Engineer: The target is a bacterial ArsR family transcriptional regulator: MTLNALFHALGDPTRREILRLLREGDLTAGEIAGRFPLARSTLSGHFNVLKAANLILSERRRTTIVYSLNVSALEEAMAAAMDLFKVGQAETGERNGADDPASSANGEGQR

The starting design is a 75-residue minibinder: DDDLSDEEIARLFAEFLDYVEEAASSGDFSFEGLIDYLRNDLGLSPRMVRIFILMYIGYIISSLYEILYGLPFNQ

Backbone model:
């Protein structure tokens, strides 16, 4: 799973709410549709984006599809996002330049 | 860089989140597109672009945490 796919999937508030619902237990497509005032085709598009990002799993049971939360993938996504955050934070606010006396002109003797 | 007030930063970040939502819904989403929006449409300096991206990553981490673990009362 790529970070682009993760951010795409989580950028839409409906998809985030679908994930919250699935945290409470597996749901059929019909059960999820009953929770949103959206057309079925719109919801199917959301399911497809979430499946493509590997954030939900689908299983066909008889004549229906049951969706479940992909907990391990979400845990990996959070770890990856936290690593990205730490790298970006270090680049934005470089801490390594701790200004020892004489270590480097510390901004040319900062007046 | 831009000496934006906290209020201006909050407003611009809200506009950015609206853009992200629209891009994510349309399926024409890319990280480069987010950066381009921040630079070109919001006119942010490279420094502020990096700060906004960090804020967004933090927003996503918070969303993932809520999804995985829930809030204490509303589980």

Where do they meet?

Analyst: All structures and binding effects here are computed, not measured. The binder's third helix lies against a largely nonpolar target surface that includes F7, L10, M78 and F85, and its E66 forms a salt bridge with target R20. Its first helix and the following loop sit near target residues N4 to R15.

Engineer: Is binding impaired by F73→L in the binder?

Analyst: No, it's predicted to be preserved. Neither side chain at this loop position keeps contact with the target, though binder E21 gains a salt bridge to target R16. The starting design remains the reference, our best so far.

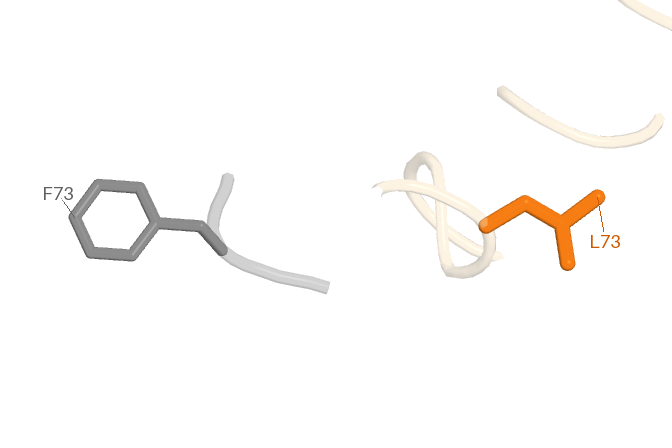
F73→L, with the old binder overlaid on the new pose, the old side chain gray and the new orange; target residues, blue in close-ups, are too distant to appear. Only one of the repeated predictions is pictured each time, with dashes for its possible hydrogen bonds; the description keeps to bonds found in a majority of the models.

Engineer: How's binding affected by I60→T?

Analyst: Positively, in the prediction. In helix 3, isoleucine touches target F7 and L10, while threonine touches only F7. A smaller or more polar side chain may fit more comfortably here. This variant becomes the reference.

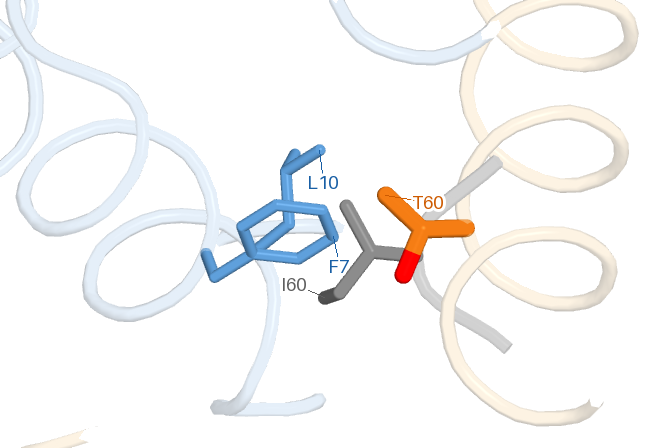
I60→T beside target F7 and L10.

Engineer: Would L34→I with T60→I leave it binding any differently?

Analyst: Yes, more weakly, as modelled. Position 34, in helix 2, has no lasting target contact either way. I60 regains target L10 and binder Y59 hydrogen-bonds to target R16, while binder L64 loses target L6. The decline fits a preference for threonine, but L34→I may contribute. Neither is kept.

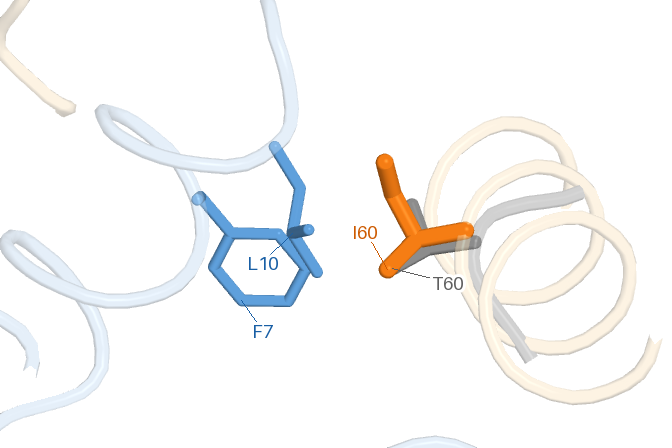
T60→I beside target F7 and L10.

Engineer: Compared with the reference, does Y65→H improve binding?

Analyst: No, predicted binding is on a par. Both rings rest against target M78 from helix 3, suggesting that either can supply this contact. Tyrosine stays.

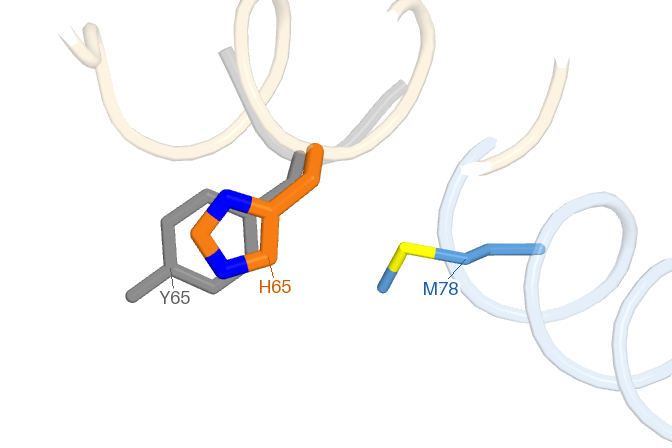
Y65→H beside target M78.

Engineer: Does I61→K impair binding?

Analyst: Yes, severely, by prediction. Isoleucine in helix 3 nestles among target A81, M82 and F85, whereas lysine retains only M82. This nonpolar patch probably accommodates a charge poorly, and I61 stays.

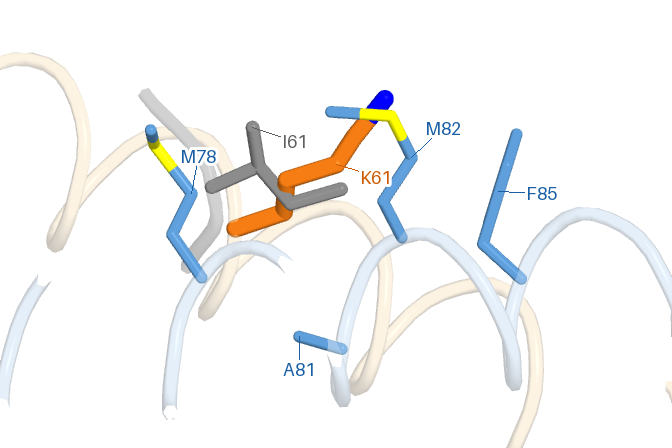
I61→K with target M78, A81, M82 and F85.

Engineer: How does T60→S affect binding?

Analyst: It has little computed effect. Serine still meets target F7, although binder L64 loses target A77. Either small hydroxyl-bearing residue seems acceptable, and the reference keeps threonine.

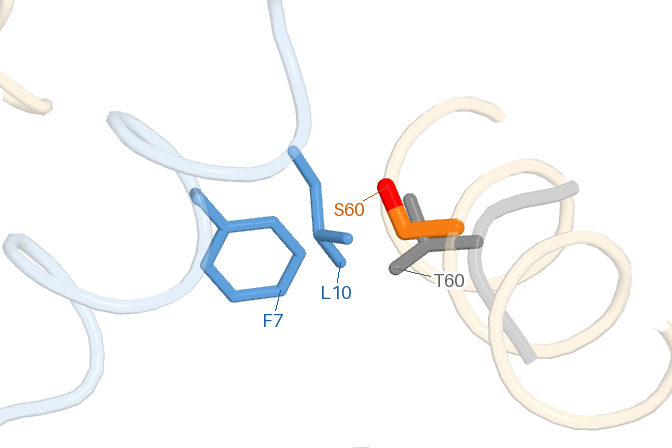
T60→S beside target F7 and L10.

Engineer: Would a variant with Y56→E and L68→K bind any differently?

Analyst: Yes, it's expected to bind far more weakly. In the reference's helix 3, Y56 lies against target F7, and L68 against target L74, E75 and M78. The variant cannot be placed reliably on the target. Putting charges on largely nonpolar surfaces is a plausible cause, but the two effects can't be separated. Both substitutions are dropped.

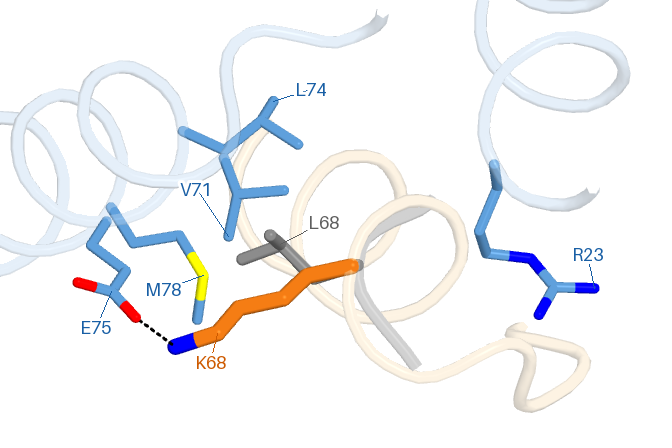
L68→K with target R23, V71, L74, E75 and M78.

Engineer: Against the reference, does Y19→H with E32→Q improve binding?

Analyst: Yes, predicted binding improves. Neither position 19 in helix 1 nor 32 in helix 2 consistently touches the target, before or after, so contacts don't explain the gain. Both substitutions enter the reference, their separate contributions unknown.

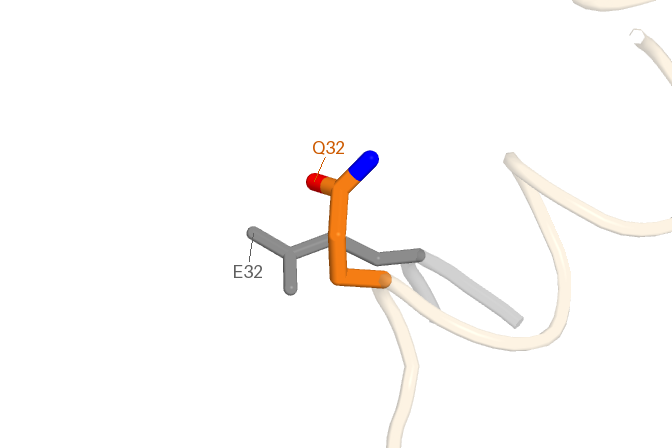
E32→Q, with no target residue near enough to show.

Engineer: Is binding impaired by S25→K?

Analyst: No, it holds in the model. Serine in helix 1 hydrogen-bonds to target D12, while lysine only grazes it despite their opposite charges. That hydrogen bond appears dispensable, but the reference is unchanged.

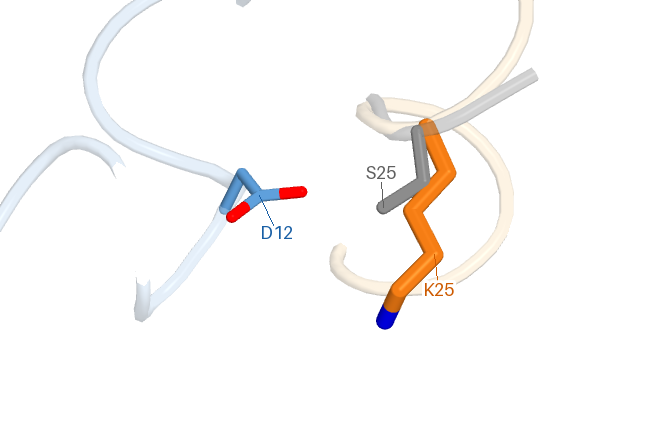
S25→K beside target D12.

Engineer: How's binding affected by F29→L together with G70→A?

Analyst: Very negatively, the prediction says. Both lie in loops. F29 spans target N4, F7 and H8, and leucine loses N4, while position 70 just brushes target R23 either way. Binder A24 also loses its backbone hydrogen bond with target H8, though binder E21 gains a salt bridge to target R16. The aromatic ring may matter, but so may glycine's backbone freedom. Neither substitution is kept.

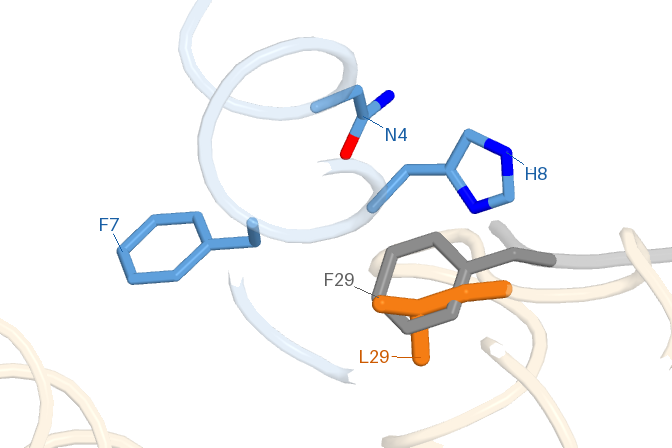
F29→L with target N4, F7 and H8.

Engineer: Would V20→D change how well it binds?

Analyst: Yes, computed binding is far weaker. Valine in helix 1 lightly touches target G11, and with aspartate no dependable bound arrangement emerges. Burying a carboxylate there may be costly, or it may disturb the binder's fold. Valine stays.

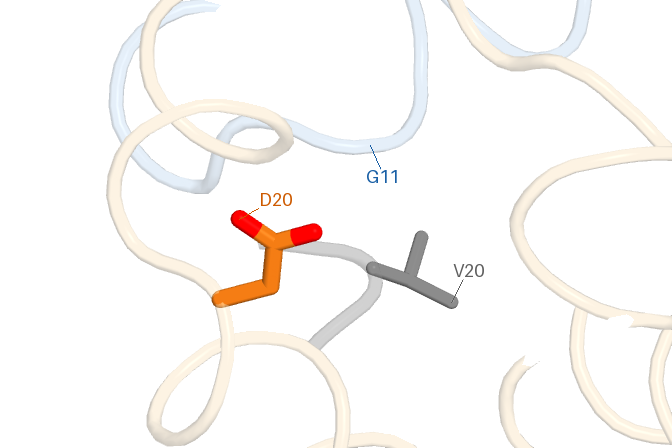
V20→D near target G11, with the variant overlaid on the earlier design's pose.

Engineer: Does the R50→D variant bind better than the reference?

Analyst: No, the two are predicted to be level. Arginine in helix 3 has no stable target partner, and aspartate only skims target T92, which may explain why reversing the charge is tolerated. Binder L68 gains a backbone hydrogen bond with target R23, but the reference stands.

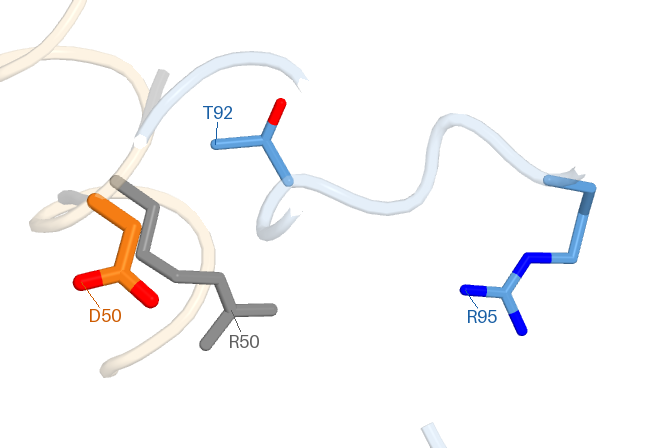
R50→D with target T92 and R95.

Engineer: Is binding impaired by G27→P?

Analyst: Not at all; it's predicted to be enhanced. This loop glycine has no persistent target contact, while proline makes glancing contact with target H8. Binder S25 loses its hydrogen bond to target D12. With so little new contact, proline may help by stiffening the loop. It joins the reference.

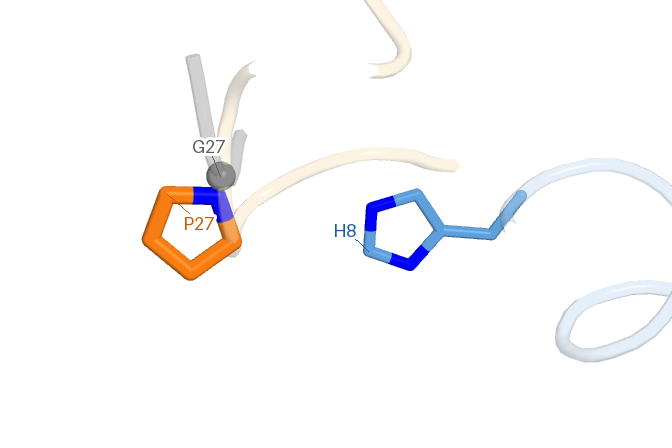
G27→P beside target H8.

Engineer: How do F31→Y and I51→E together affect binding?

Analyst: Hardly at all, as modelled. In helix 2, tyrosine keeps phenylalanine's contact with target F7 and backbone hydrogen bond with N4, adding packing against L3 and N4. In helix 3, glutamate settles against target T92, which isoleucine only brushes. Binder E21 and S25 gain polar links to target R16 and D12 respectively. Binder I57 trades target L84 for A81, and binder F29 loses its backbone hydrogen bond with target N4. Gains and losses may cancel, and neither substitution is kept.

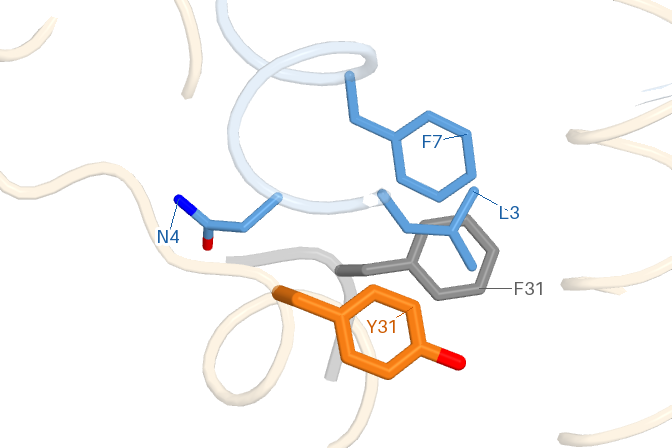
F31→Y with target L3, N4 and F7.

Engineer: Would I67→L leave it binding any differently from the reference?

Analyst: No, essentially no differently in the prediction. Both helix 3 residues touch target L19 and make a backbone hydrogen bond with R23. Leucine also reaches target L74, and binder E21 pairs with target R16, without evident benefit. Isoleucine stays.

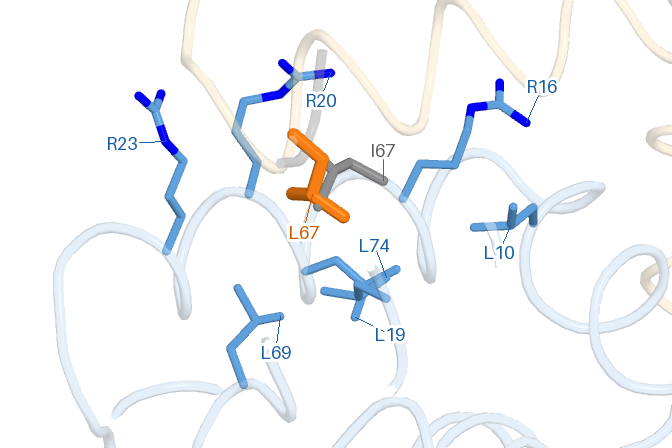
I67→L with nearby target residues including L19, R23 and L74.

Engineer: Compared with the reference, does F52→I improve binding?

Analyst: No, computed binding is comparable. Neither residue at this helix 3 position steadily engages the target, which probably explains the tolerance. F52 stays.

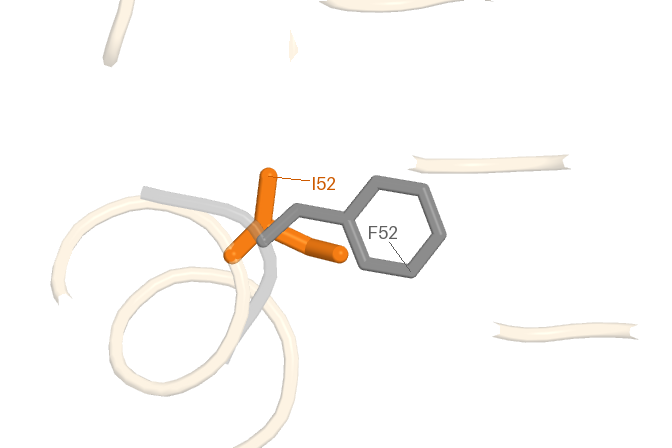
F52→I, with no target residue near enough to show.

Engineer: Which design is best overall?

Analyst: The one carrying Y19→H, G27→P, E32→Q and I60→T: DDDLSDEEIARLFAEFLDHVEEAASSPDFSFQGLIDYLRNDLGLSPRMVRIFILMYIGYTISSLYEILYGLPFNQ

It is predicted to bind far better than the start, with a confidently modelled interface.

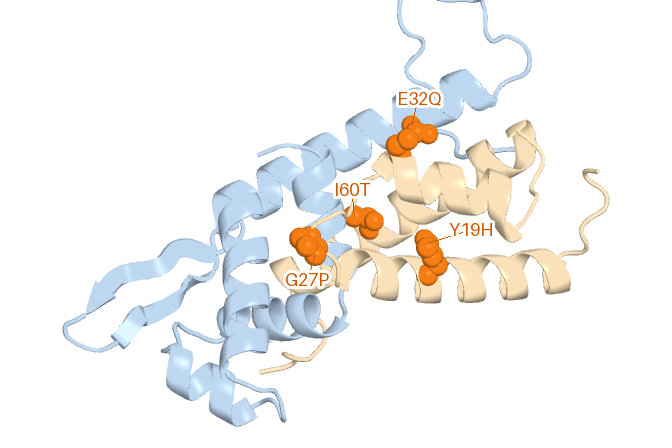
The final complex, with the target pale blue, the binder pale orange and side chains that differ from the start as orange spheres.

Engineer: What does this target want from a binder?

Analyst: The predictions favor a nonpolar face on helix 3, with binder L54, I57, I61, L64 and L68 covering the target surface around L74, M78, M82 and F85. Binder aromatics at 29, 31 and 56 gather around target F7, alongside a small threonine or serine at 60. Tyrosine or histidine serves at 65, and isoleucine or leucine at 67. Binder E66 pairs with target R20, and binder A24 makes backbone hydrogen bonds with target H8 and R15, though no variant changes either position.

They also favor proline at binder position 27, and H19 with Q32 as a pair, while extra contacts alone promise no gain. They argue against lysine at 61, aspartate at 20, charging 56 and 68 together, and combining F29→L with G70→A.